The target was bacterial thioredoxin: MSSELIVHTSDAAFEKDVLNADIPVLLDFWAPWCGPCKMIAPILDDIAAEFEGRLKVVKLNIDDNEATPSRFGVRGIPTLMVFKNGEVVATKVGALAKGQLTAFVEASIA

The starting binder was a nanobody, numbered sequentially here: QVQLVETGGGLVQPGGSLRLSCTASGFDSSYQYMTWYRQAPGKQRELVAVINLFDGTTNYTDSVRGRFTISRDNTKNMVYLQMNSLKPEDTAVYYCNVFGNGSWGQGTQVTVSS

This is the structural model for those sequences.
């Protein structure tokens, strides 16, 4: 299933999963209690499949992992960040429709 | 960073009520959520309730839904947790925070015991 492409990271694994990744990373800061976060989850599954090999899709559950959101100044969810070579190159706060999210990813990794 | 002070904890019998208060200083309009968490001895801290400061919507962990109510007073930078129908499993230290803050208050102890 395409959800098997999603990497679930943590504060402890963040450097390996995101900062040291060999391709761009789309990072989703989310929580189970966040309705808009759950609305974009299937869209992220689609993106992971469509961009396989060009983009690593990673999710961080903020309920269990408080250090990383603080480090990157994340104060609302969902927040999507694109990382290239360990640096944030784009940020989007709020849920997006699939077309908007696809465009955000394409613009960020180009 | 936001500094948080929790008050209102105490000892109550099962079925009783308590109202917790959270005073936040250093708070600004960039924070979207205020939260209550709790931590029982030997367990991980768990979410209890959350309020969206932008639109006032709330959410709760399943074990407290219908018994606890989170509310806010924006004019005083205060958030409350009304806890009704308390059960022994609600015994914990309760913490408030704002999402994205890097520090915690000391919490307030709630003990539910016959």
């Amino acid at each position: 299933m395409s959800s098997e492409l999603i990497v679930h990271t943590s504060d402890a694994a963040f450097e390996k999963d995101v900062l040291n990744a060999d391709i761009p990373v789309l990072l989703d800061f989310w929580a189970p209690w966040c309705g808009p976060c759950k609305m974009i989850a299937p869209i992220l599954d689609d993106i992971a499949a469509e961009f396989e090999g060009r983009l690593k899709v990673v999710k961080l559950n903020i309920d269990d992992n408080e250090a990383t959101p603080s480090r990157f100044g994340v104060r609302g969810i969902p927040t999507l960040m694109v990382f290239k070579n360990g640096e944030v190159v784009a940020t989007k706060v709020g849920a997006l429709a699939k077309g908007q999210l696809t465009a955000f990813v394409e613009a960020s990794i180009a | 960073q936001v500094q948080l002070v929790e008050t209102g904890g105490g000892l109550v019998q099962p079925g009783g009520s308590l109202r917790l208060s959270c005073t936040a200083s250093g708070f600004d309009s960039s924070y979207q959520y205020m939260t209550w968490y709790r931590q029982a001895p030997g367990k991980q801290r768990e979410l209890v309730a959350v309020i969206n400061l932008f639109d006032g919507t709330t959410n709760y962990t399943d074990s407290v839904r219908g018994r606890f109510t989170i509310s806010r007073d924006n004019t005083k930078n205060m958030v409350y947790l009304q806890m009704n129908s308390l059960k022994p499993e609600d015994t914990a230290v309760y913490y408030c925070n704002v999402f994205g803050n890097g520090s915690w208050g000391q919490g307030t102890q709630v003990t539910v015991s016959s």

The site comprised the target's loop residues Trp33, Cys34, Ile62, Asp63 and Val74 to Ile77, with helical Gly35, Pro36, Glu66, Ala67, Pro69 and Ser70. The binder's CDR1 lay along target Arg75 to Ile77, its CDR2 met Trp33, and its framework Arg45 and Trp104 engaged Glu66. All structures and binding changes were predicted by computation, and none was confirmed by measurement. Each mutant was compared with the baseline, the best design up to that point.

Gln32Asn, in the binder's CDR1, appeared in the prediction to hurt binding severely. Gln32 had paired backbone to backbone with target Arg75, packed against Gly76 and hydrogen-bonded to the Ile77 backbone. The mutant could not be placed reliably, perhaps because an amide one methylene shorter fitted this loop poorly.

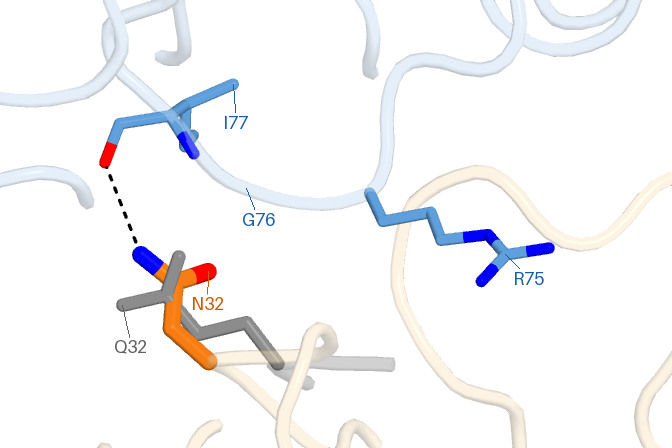
Gln32Asn beside target Arg75, Gly76 and Ile77, with the old side chain gray, the new one orange and target residues blue. Here and below, any dashes link polar atoms that lie close in one sampled model; only those that persist from model to model count as bonds in the text.

For Tyr31Gln, Gln32Tyr and Tyr33Val together, the predicted result was much poorer binding. These CDR1 residues had touched target Trp33 and Arg75 to Ile77, with Tyr31 both packing against and hydrogen-bonding to Arg75. No dependable binding mode emerged, and the loss could not be assigned to one edit.

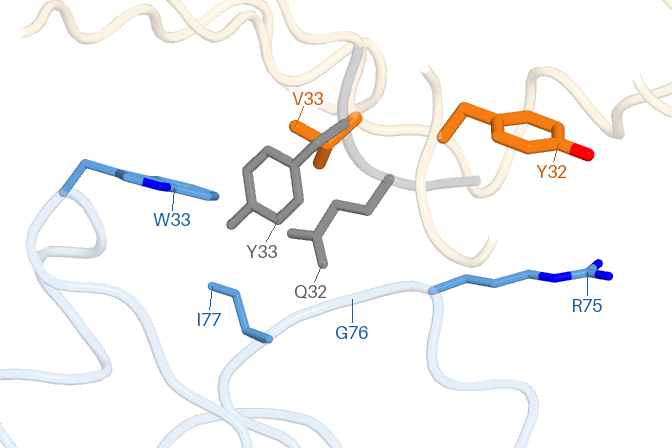
Tyr33Val and Gln32Tyr, laid onto the baseline pose, near target Trp33 and Arg75 to Ile77.

Once Tyr31His and Phe99Tyr were made, the modelled interaction was badly undermined. Binder Phe99, in CDR3, had rested against target Ile62, Pro69 and Val74 to Ile77. The mutant's placement was uncertain; either a smaller ring beside Arg75 or a new hydroxyl on this largely nonpolar patch might have been responsible.

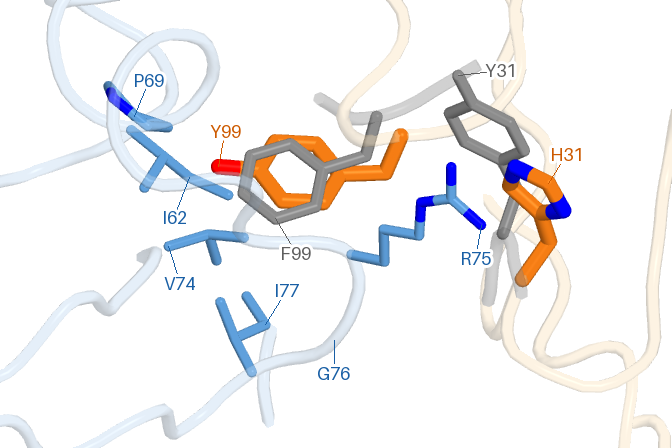
Phe99Tyr and Tyr31His with target Ile62, Pro69 and Val74 to Ile77.

Phe99Tyr alone was computed to be worse, though less so than the pair. It too lacked a trustworthy pose. The added hydroxyl may have crowded the patch around target Ile62 and Val74, or been buried without a hydrogen-bonding partner.

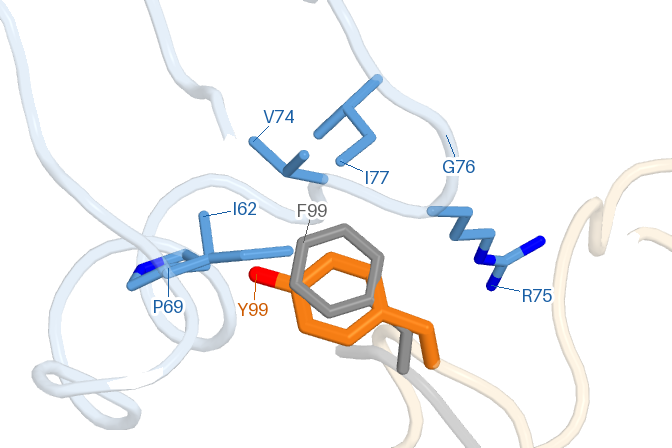
Phe99Tyr among target Ile62, Pro69 and Val74 to Ile77.

Phe99Pro with Gly100Ile seemed, by calculation, to damage binding greatly. Binder Gly100 had only grazed target Ser70 and Val74. Besides removing the ring's contacts, the edits put two conformationally restricted residues into CDR3, which may explain why no clear complex was found.

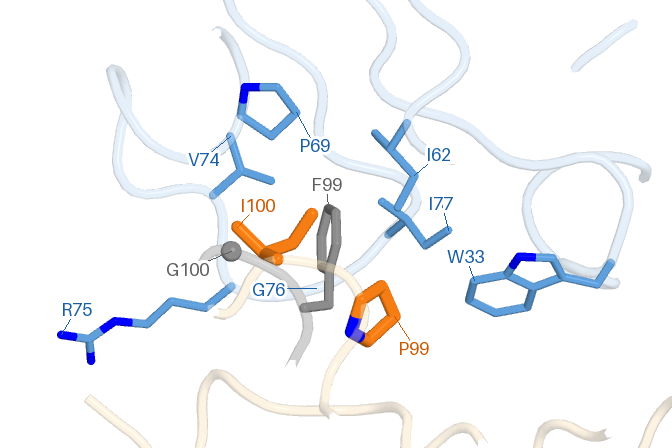
Phe99Pro and Gly100Ile near target Trp33, Ile62, Pro69 and Val74 to Ile77.

Asn52Asp with Phe99Val gave improved predicted binding, and both edits entered the baseline. Position 52, in CDR2, had no lasting target contact before or after. Val99 kept the contact with target Ile62 and added Trp33, giving up the rest of the phenylalanine's patch. A compact hydrophobe may have seated better, although neither edit was tested alone.

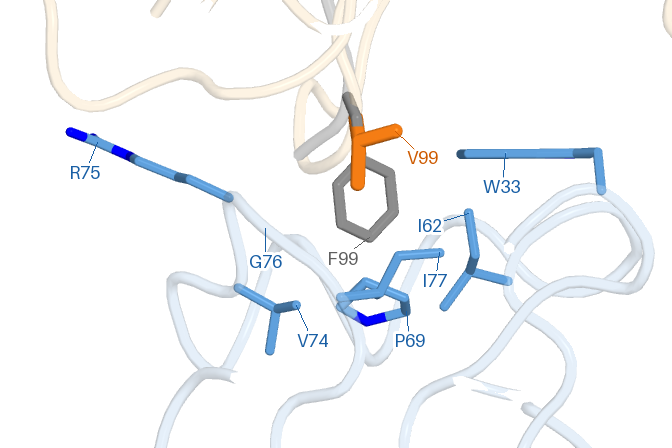
Phe99Val with target Trp33, Ile62, Pro69 and Val74 to Ile77.

With Tyr33Thr, the computed interaction was greatly weakened. In the baseline, binder Tyr33 packed against target Trp33 and Ile77 and hydrogen-bonded to the Ile77 backbone. The mutant had no credible placement, and threonine was probably too short to bridge the two target loops.

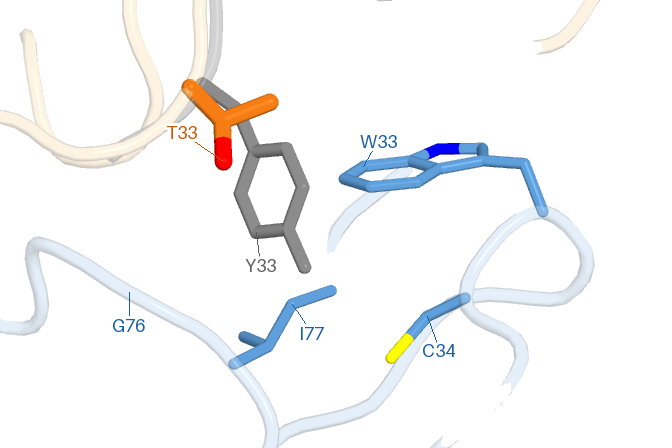
Tyr33Thr near target Trp33, Cys34, Gly76 and Ile77.

Gly100Arg was predicted to be far worse. A slight brush with target Ser70 and Val74 gave way to an unresolved binding mode. The glycine may have mattered for the room it left, or for the backbone angles it allowed.

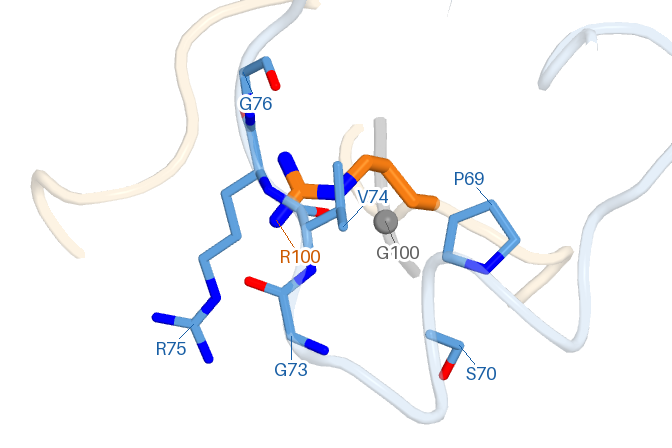
Gly100Arg, laid onto the baseline pose, beside target Pro69, Ser70 and Gly73 to Gly76.

Ser30Met, Gly100Tyr and Gly102Ala together appeared to hurt modelled binding heavily. They removed the hydroxyl of binder Ser30, which had hydrogen-bonded to target Arg75, and enlarged two CDR3 glycines lying near Ser70. The complex became uncertain, and the three effects could not be separated.

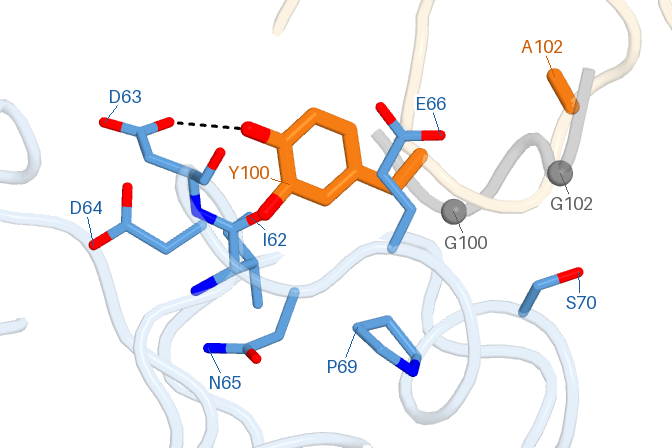
Gly100Tyr and Gly102Ala near target Ile62 to Glu66, Pro69 and Ser70.

The outcome of Asn59Tyr was better predicted binding, and the edit was carried forward. This CDR2 asparagine had hydrogen-bonded to the backbone of target Trp33, whereas the tyrosine packed against that residue. Covering an exposed indole with a broad aromatic ring was plausibly worth more than a hydrogen bond for which water could compete.

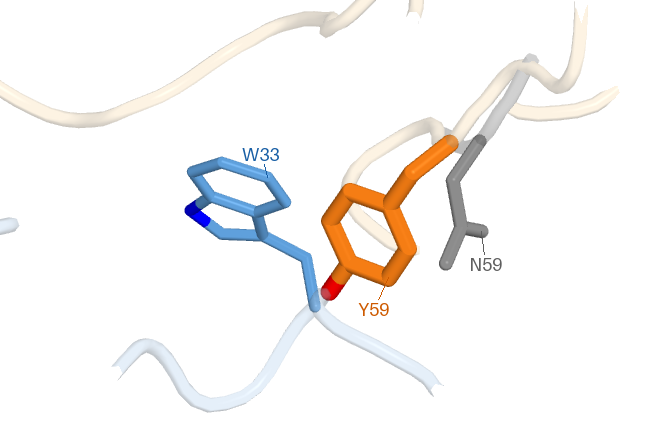
Asn59Tyr beside target Trp33.

After Val99Gly, Gly100Ile and Gly102Phe, the interaction was predicted to be much weaker. The edits stripped away the side chain that met target Trp33 and Ile62 and added bulk near Ser70. No reliable pose remained, conceivably because CDR3 now had a gap in one place and crowding in another.

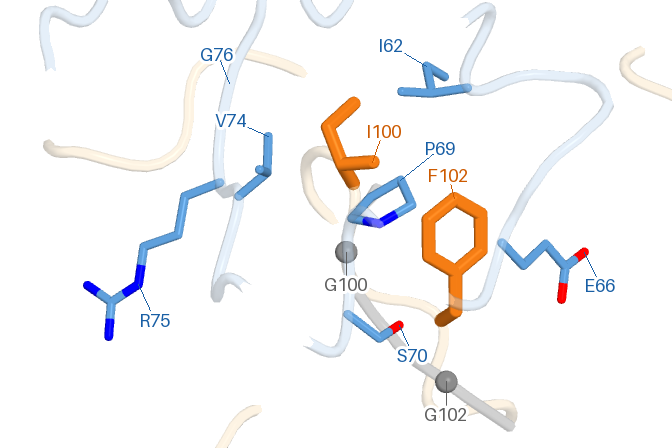
Gly100Ile and Gly102Phe near target Ile62, Glu66, Pro69, Ser70 and Val74 to Gly76.

Gln32Trp came out far worse in the prediction. Yet the tryptophan retained the backbone pairing with target Arg75 and the packing on Gly76, and added packing against Arg75 and Val93. Binder Val99 also reached Arg75. The contacts did not explain the loss, and a larger footprint was evidently no guarantee of improvement.

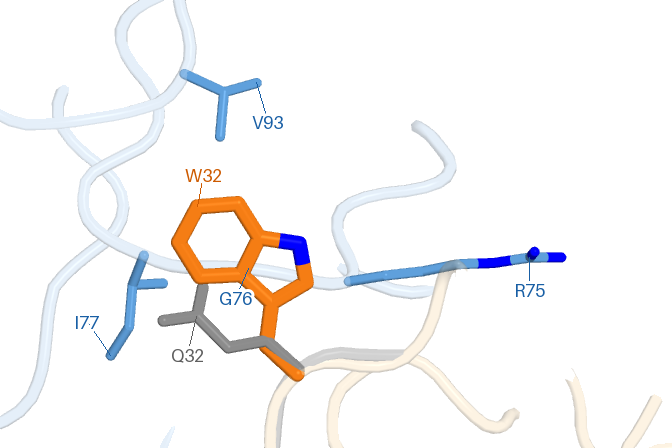
Gln32Trp with target Arg75, Gly76, Ile77 and Val93.

Gly100Ala seemed to impair computed binding sharply. A single methyl group, where the binder had scarcely met target Ser70 and Val74, left the complex poorly defined. Taken with Gly100Arg, this suggested a need for glycine's small size or backbone freedom, whatever the replacement's charge.

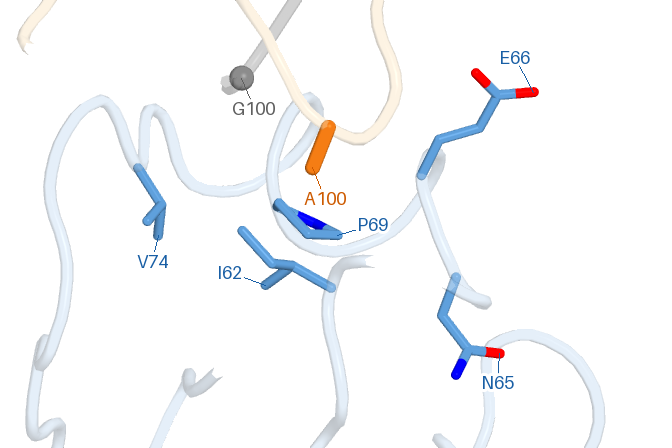
Gly100Ala, laid onto the baseline pose, near target Ile62, Asn65, Glu66, Pro69 and Val74.

Tyr31Leu, Tyr33Arg and Tyr59Glu amounted to much poorer predicted binding, with no convincing pose. One tyrosine had engaged target Arg75, and the other two had packed against Trp33. Losing three rings while placing two charges beside the indole was a likely cause, though each edit's share was unknown.

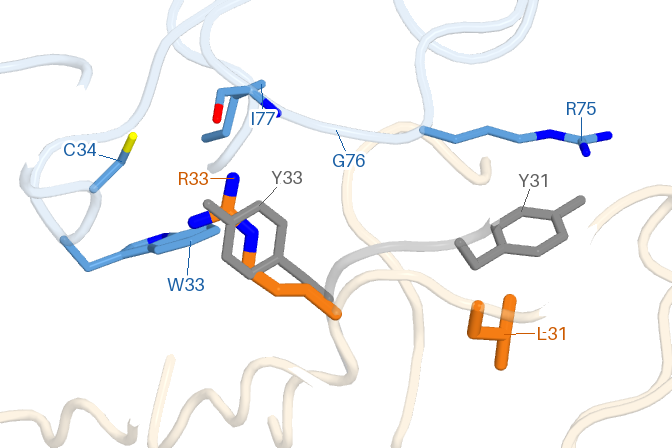
Tyr33Arg and Tyr31Leu, laid onto the baseline pose, near target Trp33, Cys34 and Arg75 to Ile77.

Once Ser30Arg and Val50Lys were introduced, the modelled interaction was seriously compromised. Binder Ser30 had hydrogen-bonded to target Arg75, and Val50, in CDR2, had packed against Trp33. The mutant could not be positioned with confidence. Repulsion between arginines, or burial of a lysine, could have been the reason.

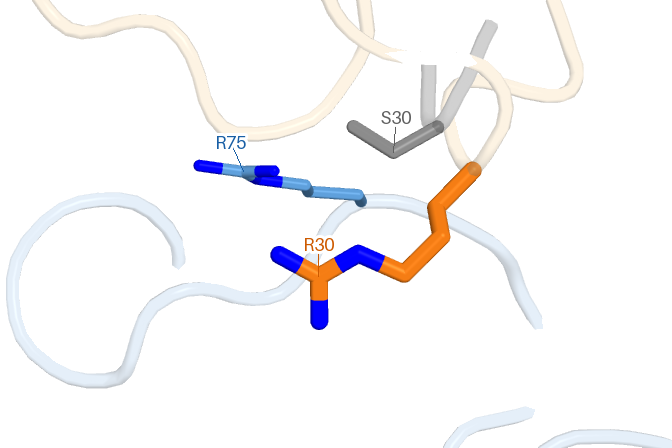
Ser30Arg beside target Arg75.

Val50Ala, Gly56Asn and Gly102Ser were together predicted to be better, and all three joined the baseline. Ala50 still packed against target Trp33, which binder Thr35 now touched as well. Ser102 packed against Glu66, where the glycine had only skimmed Ser70, and position 56 stayed out of steady contact. Binder Tyr33 lost its hydrogen bond to the Ile77 backbone. Closer seating at Trp33 or Glu66 may have compensated, but no edit could be credited individually.

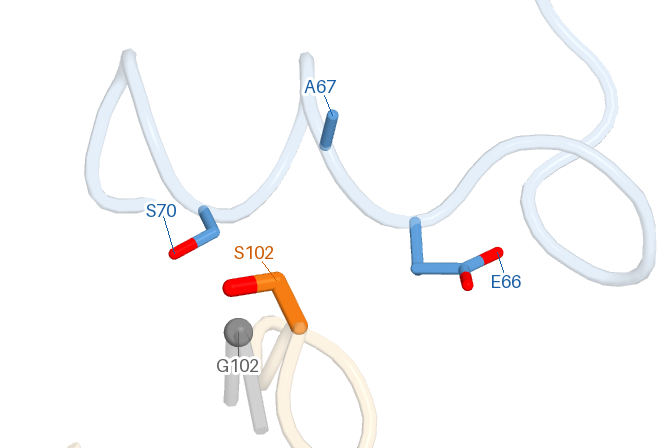
Gly102Ser near target Glu66, Ala67 and Ser70.

Tyr33Arg, Tyr59Gln and Asn101Leu appeared highly detrimental to computed binding, and left the pose in doubt. Two rings were removed from target Trp33, while binder Asn101, at the fringe of Glu66, became nonpolar. The loss was consistent with a preference for aromatic cover over the indole, without isolating it.

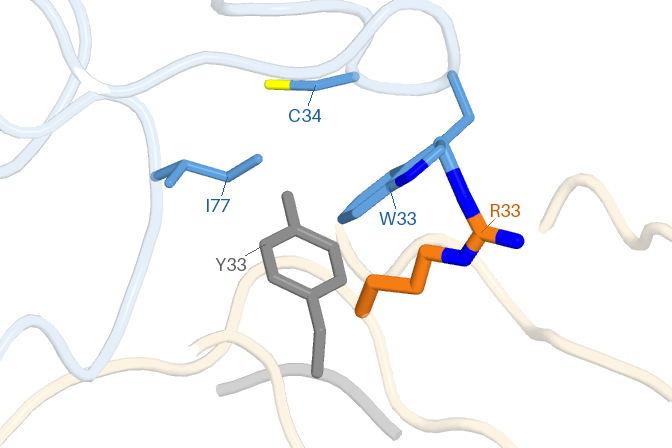
Tyr33Arg near target Trp33, Cys34 and Ile77.

For Ala50Gly, the net effect was a large drop in predicted binding. The position lost its contact with target Trp33, although binder Tyr33 regained its hydrogen bond to the Ile77 backbone and the Gly100 backbone formed one with Ser70. These bonds apparently could not offset the missing methyl group, which may have both filled space against the indole and steadied the binder's backbone.

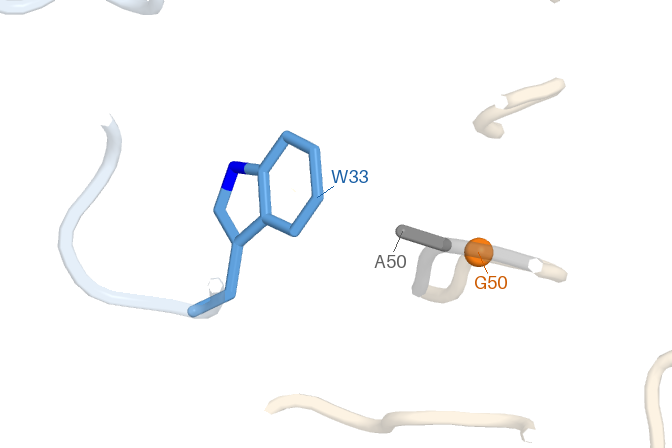
Ala50Gly beside target Trp33.

With Tyr33His, Ala50Gly and Ser102Arg in place, the predicted interaction was severely undermined, and no firm pose was obtained. The edits reduced two side chains facing target Trp33 and enlarged the one against Glu66. Any attraction between arginine and glutamate did not rescue a mutant containing Ala50Gly, already costly alone.

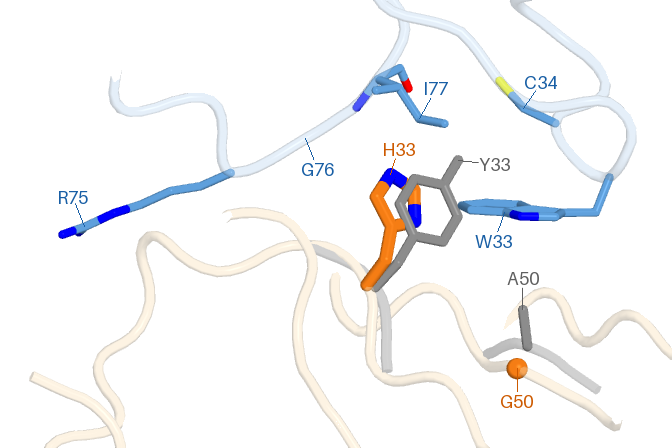
Tyr33His and Ala50Gly near target Trp33, Cys34 and Arg75 to Ile77.

The best design overall carried Val50Ala, Asn52Asp, Gly56Asn, Asn59Tyr, Phe99Val and Gly102Ser. It had a confidently modelled interface and was predicted to bind far better than the starting nanobody.

Its sequence was: QVQLVETGGGLVQPGGSLRLSCTASGFDSSYQYMTWYRQAPGKQRELVAAIDLFDNTTYYTDSVRGRFTISRDNTKNMVYLQMNSLKPEDTAVYYCNVVGNSSWGQGTQVTVSS

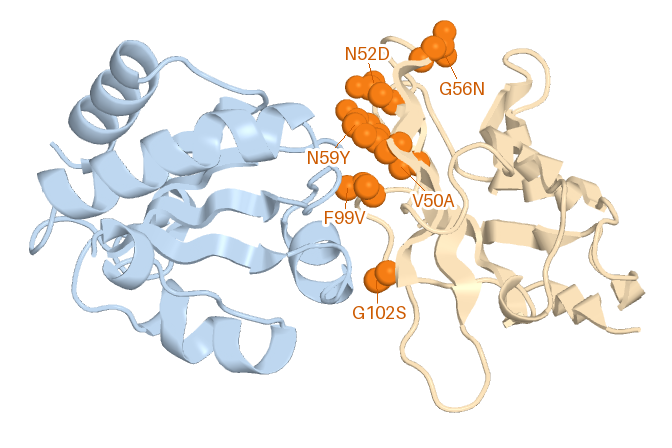
The final complex, with the target pale blue, the binder pale orange and side chains differing from the start as orange spheres.

The predictions favored, above all, a close, largely nonpolar enclosure for target Trp33, built from binder Tyr33, Thr35, Leu47, Ala50, Tyr59 and Val99. Aromatic rings suited positions 33 and 59, position 50 needed at least a methyl group, and a compact hydrophobe at 99 also reached target Ile62.

Polar partners were favored around this core. Target Arg75 took a salt bridge from binder Asp28, hydrogen bonds from Ser30 and Tyr31, and backbone pairing from Gln32, where glutamine outperformed both asparagine and tryptophan. Target Glu66 was held by binder Arg45, Trp104 and the small Ser102, while binder Tyr37 and Gln1 hydrogen-bonded to target Asp63 and Ser70, respectively.

The predictions argued against any side chain at binder position 100, tyrosine at 99, glycine at 50 and loss of the ring at 33. Charges facing target Trp33 also fared badly, though they were tested only alongside other edits.